The target is methylated-DNA--[protein]-cysteine S-methyltransferase from Alteromonadaceae.

Target sequence: MNLVAQALLDSPVGRIAIFDNGKHLTAIDIFPGDINYRQDNTTNLTQHIVEQLRAYFSKSASKACDLSEIPIKPKGTEFQQSVWQLMQAIPCGSSWTYGEMASQLETSPRAIGGACRRNPIPIVVPCHRVVAASGIGGYSGQWKAGKRVDVKQWLLAHEKQRLIST

Starting binder sequence: MSKEDYIKLFDTFYTRFSHLMTDEQVKRFEAVDNNEDTTVEEFKEIINEISKENNLKPIFVEQ

Backbone model:
């Protein structure tokens, strides 16, 4: 009954639990502390994932912003897999619209939105880089207050800031 | 809670536990999630079924 994660780390977007099977990253949970994960079965891959995520969250312009080297194996349908794979082509600091994604996969923007909601590996599979056509992401002061963090908004702002600092 | 709020909770359930699911469990979950007419009770039911099948404590109080 106790849930096991291979790593736990703190981040600006919350507490992060990392799940891997030694060969592939299988899930990331950004959680508010509502589950008591036990850390166990840490592997060399786990340590690599943690290093890459810490570098990603670093403010240093010299650190990698691209997490695509991490081997992933998200559970999902063939269609979901195709959407998540396409997401990985979106460069850090960039965004694509649901409509652009839908056109590439010859599907509807609603179907893209569904696959975004099913993403078991947020951050590394960058669903936060898929946005509405307006390009207005509803930026608010909530993340500055520190009590409620819009993860998508934070990740997008973070990635843009890193590009500027280069 | 609105139906949208339950959908967010179901998104969290999937992203948190899908790596533990069988392909059959994933198909059942997706069938419920893709149906626009799915009721709140149907969302709760699939969560409880899959939780029981994986020996997880239910997120929702069982009836």
């Amino acid at each position: 009954m106790n849930l096991v994660a291979q790593a736990l780390l703190d981040s600006p977007v919350g507490r992060i639990a990392i799940f891997d099977n030694g060969k592939h990253l299988t899930a990331i949970d950004i959680f508010p502390g509502d589950i008591n994960y036990r850390q166990d079965n840490t592997t060399n891959l786990t340590q690599h994932i943690v290093e890459q995520l810490r570098a990603y969250f670093s403010k240093s312009a010299s650190k990698a912003c691209d997490l695509s080297e991490i081997p992933i194996k998200p559970k999902g349908t063939e269609f979901q897999q195709s959407v998540w794979q396409l997401m990985q082509a979106i460069p850090c600091g960039s965004s694509w619209t649901y409509g652009e994604m839908a056109s590439q996969l010859e599907t509807s923007p609603r179907a893209i939105g569904g696959a975004c909601r099913r993403n078991p590996i947020p951050i590394v599979v960058p669903c936060h880089r898929v946005v509405a056509a307006s390009g207005i992401g509803g930026y608010s002061g909530q993340w500055k207050a520190g009590k409620r963090v819009d993860v998508k908004q934070w990740l997008l702002a973070h990635e843009k800031q890193r590009l500027i600092s280069t | 809670m609105s139906k949208e709020d339950y959908i967010k909770l179901f998104d969290t359930f999937y992203t948190r536990f899908s790596h533990l699911m069988t392909d059959e469990q994933v198909k059942r979950f997706e069938a419920v999630d893709n149906n626009e007419d799915t009721t709140v009770e149907e969302f709760k039911e699939i969560i409880n079924e899959i939780s029981k099948e994986n020996n997880l404590k239910p997120i929702f109080v069982e009836q």

Every structure and every change in binding here is predicted by computer, not measured.

## Design 1: F10P

With F10P, the predicted bond with the target is weaker than in the starting binder. F10 sits in the binder's first helix and only grazes target R118, yet with proline there the binder can no longer be placed reliably. Proline lacks the backbone hydrogen that a helix uses for hydrogen bonding, so the cost may be structural. We keep F10.

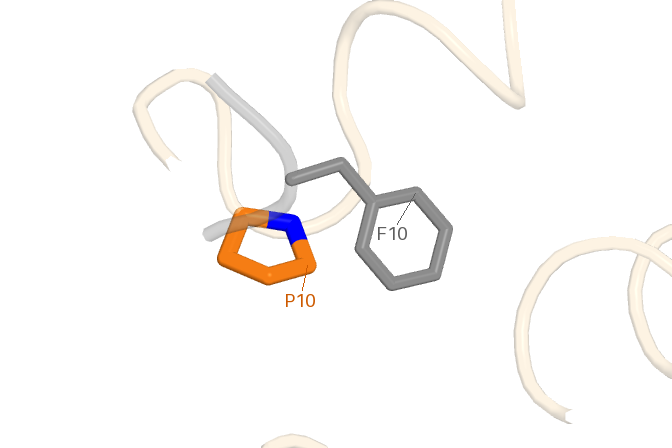
F10P, with no target residue close enough to draw; in the close-ups, old side chains are gray, new ones orange and target residues blue. Only one of the repeated predictions is pictured each time, with dashes for its possible hydrogen bonds; the text counts only contacts that most of the models share.

## Design 2: V26A

For V26A, the computed change in binding is a decrease. V26, in the binder's second helix, rests against K75 in a target loop. Alanine probably offers too little surface to meet that lysine's long carbon chain, and the binder's position becomes uncertain. The starting binder remains the current lead.

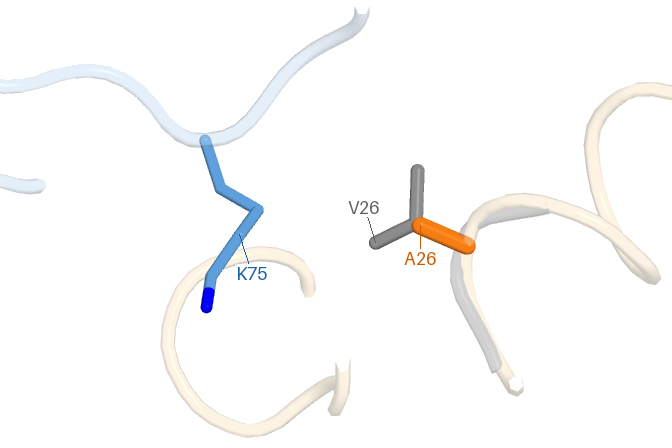
V26A beside target K75.

## Design 3: F17P

Modelling F17P suggests essentially unchanged binding. F17, in the first helix, lies against target I35, while proline finds no lasting partner. The binder also docks differently, so we cannot conclude that the hydrophobic contact is dispensable in the original arrangement. The edit is not carried forward.

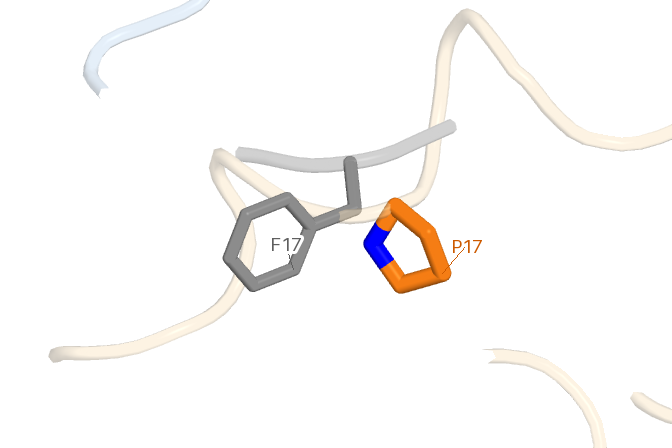
F17P, with no target residue near enough to show.

## Design 4: T15A

As a partner for the target, the T15A binder is predicted to be superior to the current lead. Threonine at this first-helix position touches target R118 and N119, and alanine keeps only R118. Why would less contact help? Alanine favors a helix more than threonine does, and its small side chain may fit more comfortably. This design becomes the current lead.

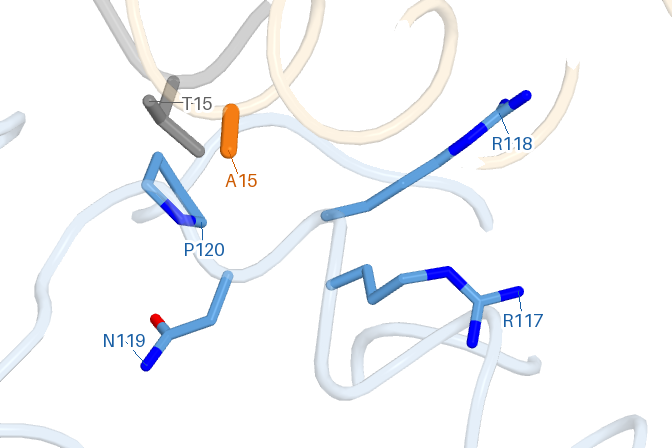
T15A with target R117, R118, N119 and P120.

## Design 5: K8P

Predicted binding with K8P improves. K8, early in the first helix, lies against target R117, whereas proline just brushes target G141. Elsewhere, binder F29 comes to rest on target R118, and binder N55 on target M1. Removing a positive charge beside an arginine may relieve repulsion, enough here to offset proline's usual cost in a helix. We carry K8P forward along with T15A.

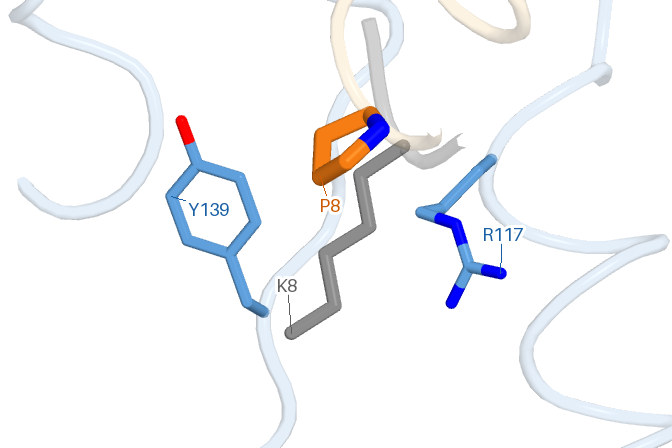
K8P near target R117 and Y139.

## Design 6: R16V, H19V, L20M

In the variant with R16V, H19V and L20M, the modelled bond is far weaker than in the current lead. All three sit in the first helix. R16 forms salt bridges with target D29 and D34, H19 leans on target F19 and A27, and L20 lightly touches target L3. After the edits, no dependable binding arrangement emerges. Valine cannot replace those salt bridges, which makes R16V a suspect, but we cannot separate the three effects. None is kept.

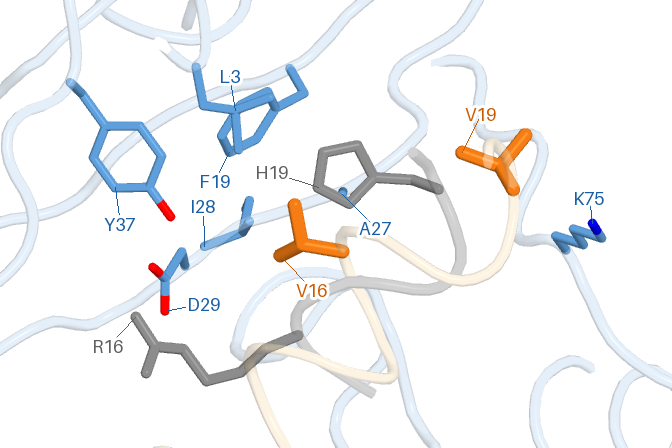
R16V and H19V amid target residues including L3, F19, A27 and D29.

## Design 7: Y14W, N55G, V61L

Together, Y14W, N55G and V61L give an increase in computed binding. In the current lead, Y14 of the first helix rests on target R118. Tryptophan keeps that contact, extends across target K75 and G76, and hydrogen-bonds to the backbone of K75, a bond that tyrosine also makes in the starting binder. Its broad ring system and its NH seem well suited to spanning this target loop and the arginine.

In the binder's tail, G55 retains only a trace of the contact with target M1, and position 61 has no regular partner as either valine or leucine. Tryptophan is a plausible source of the gain, but it is not tested alone. All three edits enter the current lead.

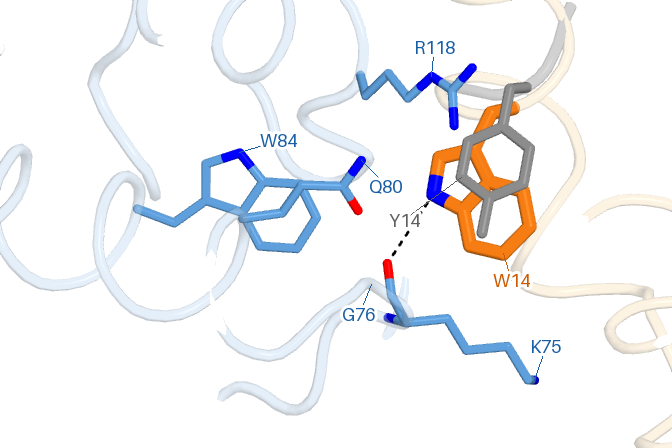
Y14W with target K75, G76, Q80, W84 and R118.

## Design 8: E62N

The calculation for E62N suggests about the same binding. This position lies near the end of the binder's tail, and neither glutamate nor asparagine engages the target consistently. The charge here seems to matter little, and the current lead stays as it is.

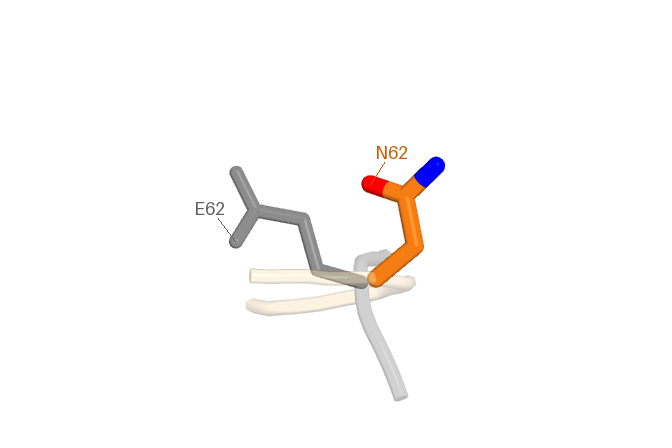
E62N, with no target residue within drawing range.

## Design 9: K57S

K57S is expected to make the binder far inferior to the current lead at binding the target. Neither lysine nor serine at this tail position holds a contact in these models, yet the binder moves. Binder D11 and A15 no longer nestle against target R118, and the hydrogen bond from binder W14 switches from the backbone of target K75 to that of R118. Binder F17 picks up target L3, and binder E30 target T77. The local contacts do not explain the move. We keep K57.

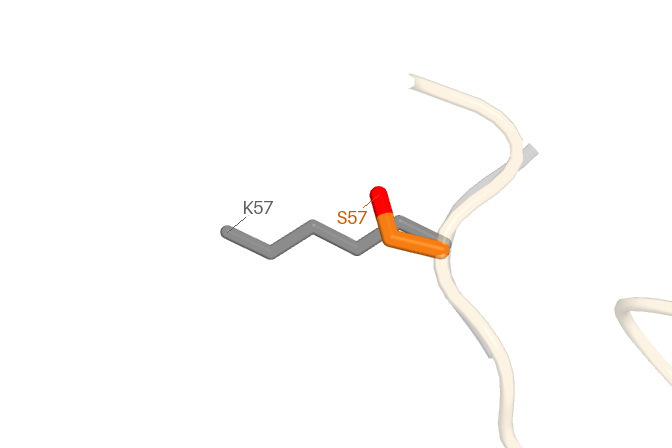
K57S, shown without target residues because none is close.

## Design 10: D11N, F17Y, F29L

With D11N, F17Y and F29L, predicted binding worsens sharply. D11, in the first helix, forms salt bridges with target R117 and R118, and asparagine removes the charge they need. Tyrosine adds a polar hydroxyl to the ring that meets target I35, while leucine replaces the second-helix ring lying on target R118. The model finds no convincing placement for this binder. Any of the three could contribute, and all are dropped.

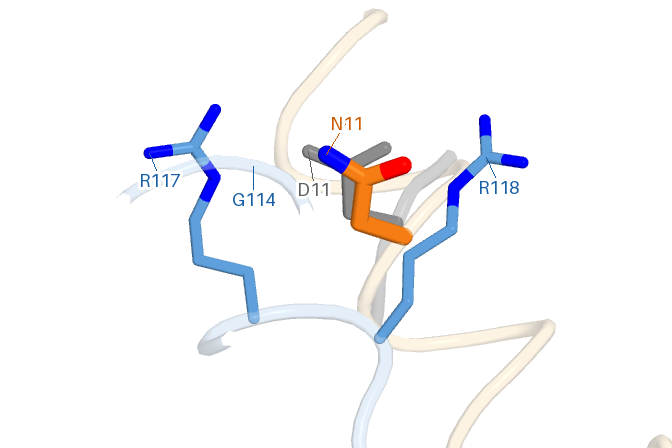
D11N facing target G114, R117 and R118.

## Design 11: K27E

In the K27E variant, the computed bond is much weaker than in the current lead. This second-helix position has no persistent target partner before or after the charge reversal. Still, the binder settles differently: its W14 leaves target K75 and hydrogen-bonds to the backbone of target R118, and its D11 no longer lies against that arginine. Binder R16 and F17 gain target I35 and L3, respectively. No direct contact accounts for this, and K27 stays.

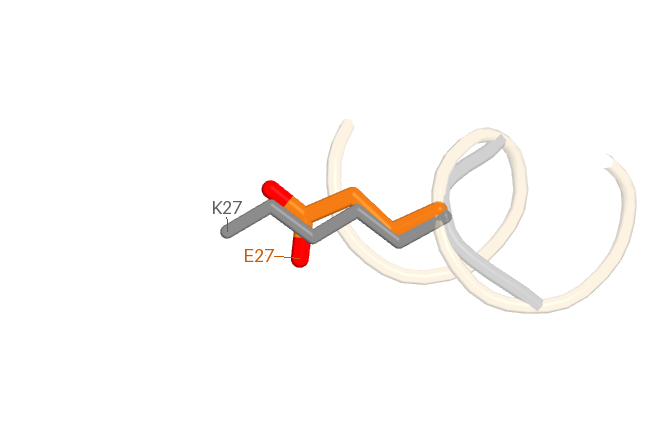
K27E, with no target residue close enough to appear.

## Design 12: E30S, E36P, E62N

For E30S, E36P and E62N together, the predicted change is a large decrease in binding. None of these glutamates has a stable contact in the current lead. Afterwards, S30 in the second helix skims target T77 and Q80, while the loop residues P36 and N62 remain unengaged. The binder slides, loosening its D11 from target R117 and R118 and breaking the hydrogen bond between its W14 and target K75. Since E62N alone changes little, suspicion falls on the other two edits or on the combination. We keep none.

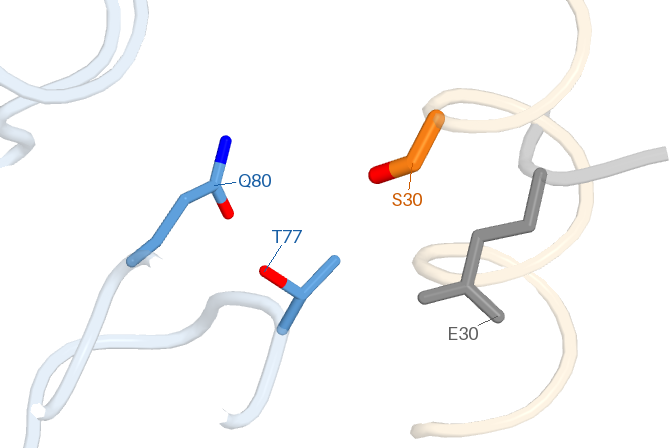
E30S near target T77 and Q80.

## Design 13: P8Y, A15T, L20Y

Modelling P8Y, A15T and L20Y suggests much poorer binding. Each puts a larger side chain into the first helix. Position 8 trades a glancing contact with target R117 for one with K147, and position 15 moves from target R118 to D29. L20 sits against target L3, but tyrosine only brushes L3, V4 and F19 of the target.

The whole binder is displaced, and its W14 again loses the hydrogen bond to target K75. Crowding is a reasonable guess, consistent with the earlier preference for alanine at 15, though no single edit can be blamed. The current lead is unchanged.

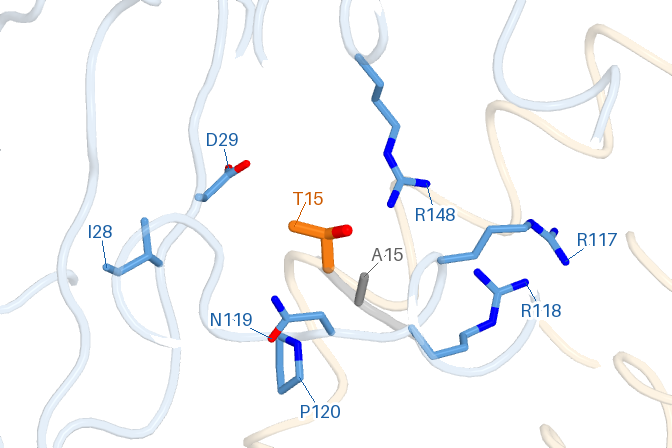
A15T with surrounding target residues including D29, R117, R118 and N119.

## Design 14: F43M

In predicted binding, F43M leaves the binder roughly on par with the current lead. The position is in the third helix, and neither side chain keeps in touch with the target. One sizeable hydrophobic residue apparently stands in for another, but with no gain we retain F43.

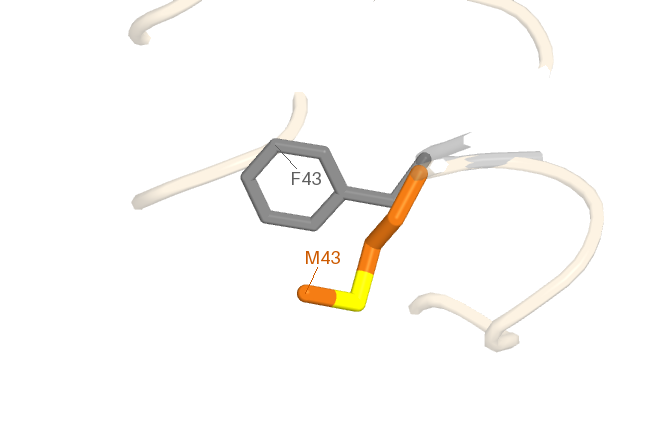
F43M, with no target residue nearby to draw.

## Design 15: D11R

Computed binding with D11R worsens greatly. This time the aspartate that pairs with target R117 and R118 is changed on its own. Arginine puts a long, positive side chain opposite two other positive charges, likely turning attraction into repulsion, and the binder has no reliable placement. We keep D11.

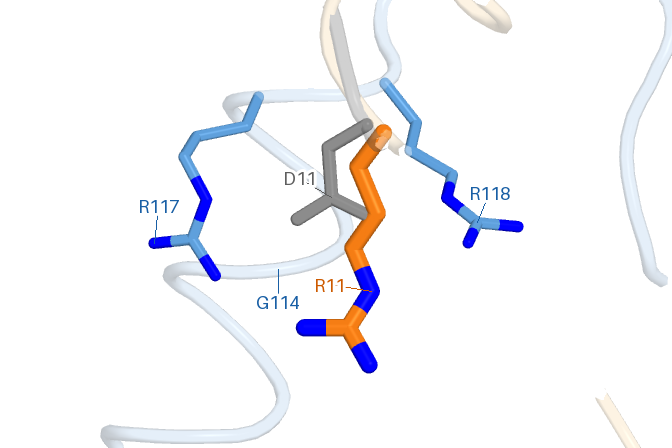
D11R opposite target G114, R117 and R118.

## Design 16: F29N

With F29N, the expected bond is far weaker than in the current lead. The binder's phenylalanine offers a flat face to target R118, a favorable pairing for arginine, while the small, polar asparagine hardly reaches it. Binder W14 also loses both its packing and its hydrogen bond with target K75, though binder R16 draws closer to target D29. The ring may therefore help seat the wider interface. F29 stays.

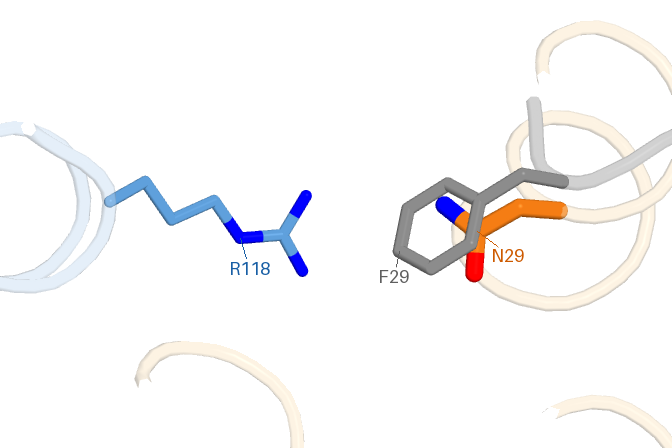
F29N beside target R118.

## Design 17: D11Y

For D11Y, the modelled change is a steep decrease in binding. Aromatic rings can pair with arginine, but tyrosine cannot reproduce the salt bridges to target R117 and R118, and the docking becomes uncertain. Taken with D11R, this suggests the site wants a compact, negative side chain. The edit is discarded.

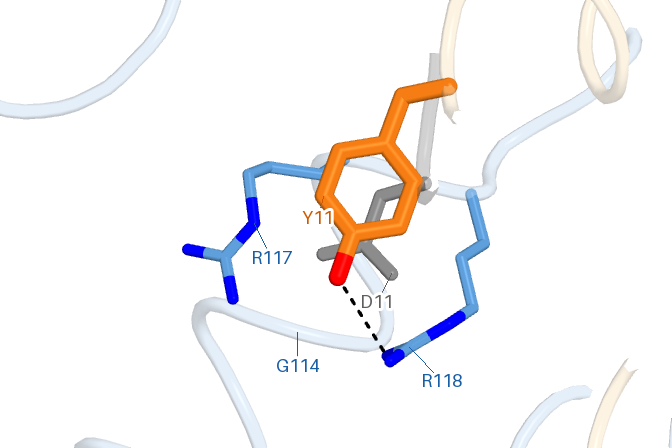
D11Y alongside target G114, R117 and R118.

## Design 18: R16Y

The calculation for R16Y suggests far poorer binding. The binder's arginine links target D29, on a strand, and D34, in a loop. Tyrosine has no positive charge to offer either one, and no trustworthy arrangement is found. This single edit supports our suspicion about R16V: the acidic patch seems to need a positive partner. We keep R16.

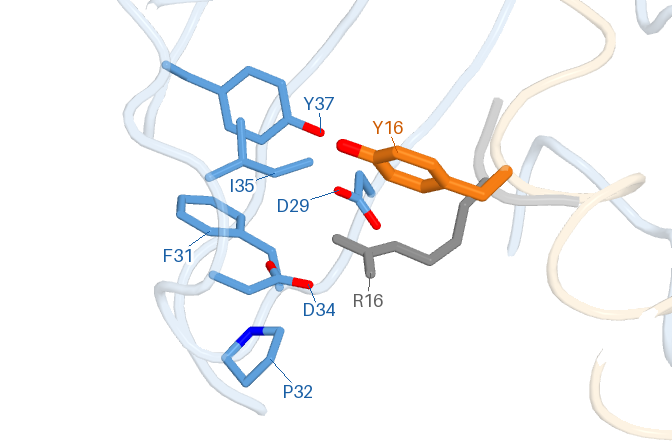
R16Y with target D29, F31, P32, D34, I35 and Y37.

## Design 19: W14F, E45D, E62N

W14F, E45D and E62N together are predicted to make the binder far inferior to the current lead. Phenylalanine at 14 still lies against target G76 and R118, but it loses target K75 and has no side-chain donor for the hydrogen bond. Positions 45, in the third helix, and 62, in the tail, have no regular target contact before or after. The loss of tryptophan is the likeliest cause, although E45D is never tested separately. These edits are not kept.

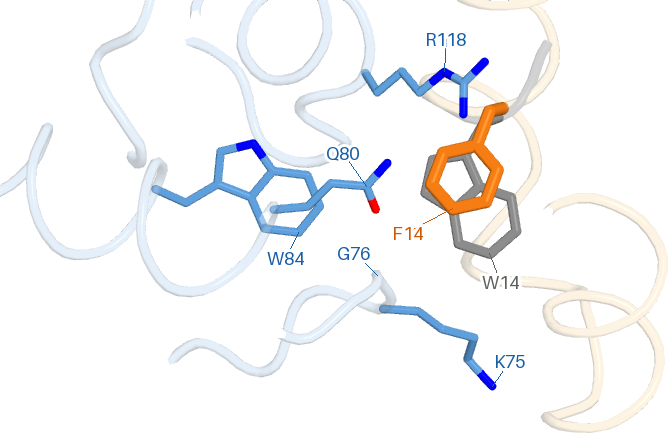
W14F with target K75, G76, Q80, W84 and R118.

## What this target wants

The best design overall is design 7, carrying K8P, Y14W, T15A, N55G and V61L. It is predicted to bind far better than the starting binder, and its interface is modelled with confidence.

Final binder sequence: MSKEDYIPLFDTFWARFSHLMTDEQVKRFEAVDNNEDTTVEEFKEIINEISKENGLKPIFLEQ

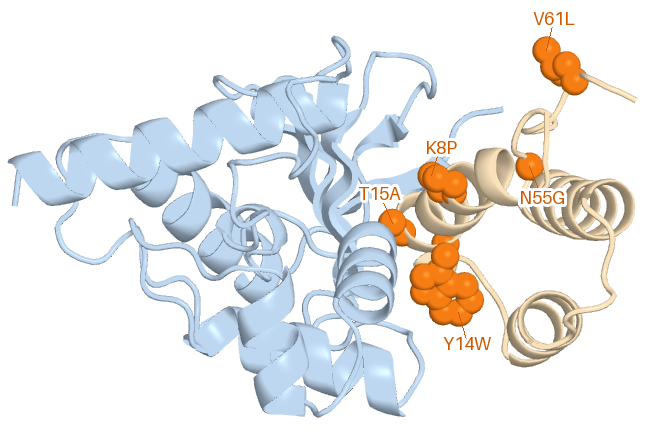
The final complex, with the target pale blue, the binder pale orange and side chains that differ from the start as orange spheres.

The predictions favor a binder built around target R117 and R118. They call for aspartate at binder position 11 to pair with both, a small alanine at 15 and an aromatic ring at 29, with binder D33 adding a salt bridge to R118. Nearby, proline at 8 does better than lysine.

At the target's K75 loop, they favor a large aromatic hydrogen-bond donor at binder position 14, with tryptophan in the best design, and a hydrophobic side chain at 26 that is larger than alanine. The backbone of binder M21 supplies another hydrogen bond to K75.

Target D29 and D34 appear to want a positive residue at binder position 16. Around that pairing, binder F17 covers target I35, binder H19 meets target F19, T26 and A27, and binder L20 and L56 rest on target L3, although these contacts are less directly tested.

The predictions argue against removing the charges at binder positions 11 and 16, putting proline at 10, or shrinking the side chains at 26 and 29. They also favor keeping binder K27 and K57, since even a residue with no lasting target contact can change how the whole binder sits.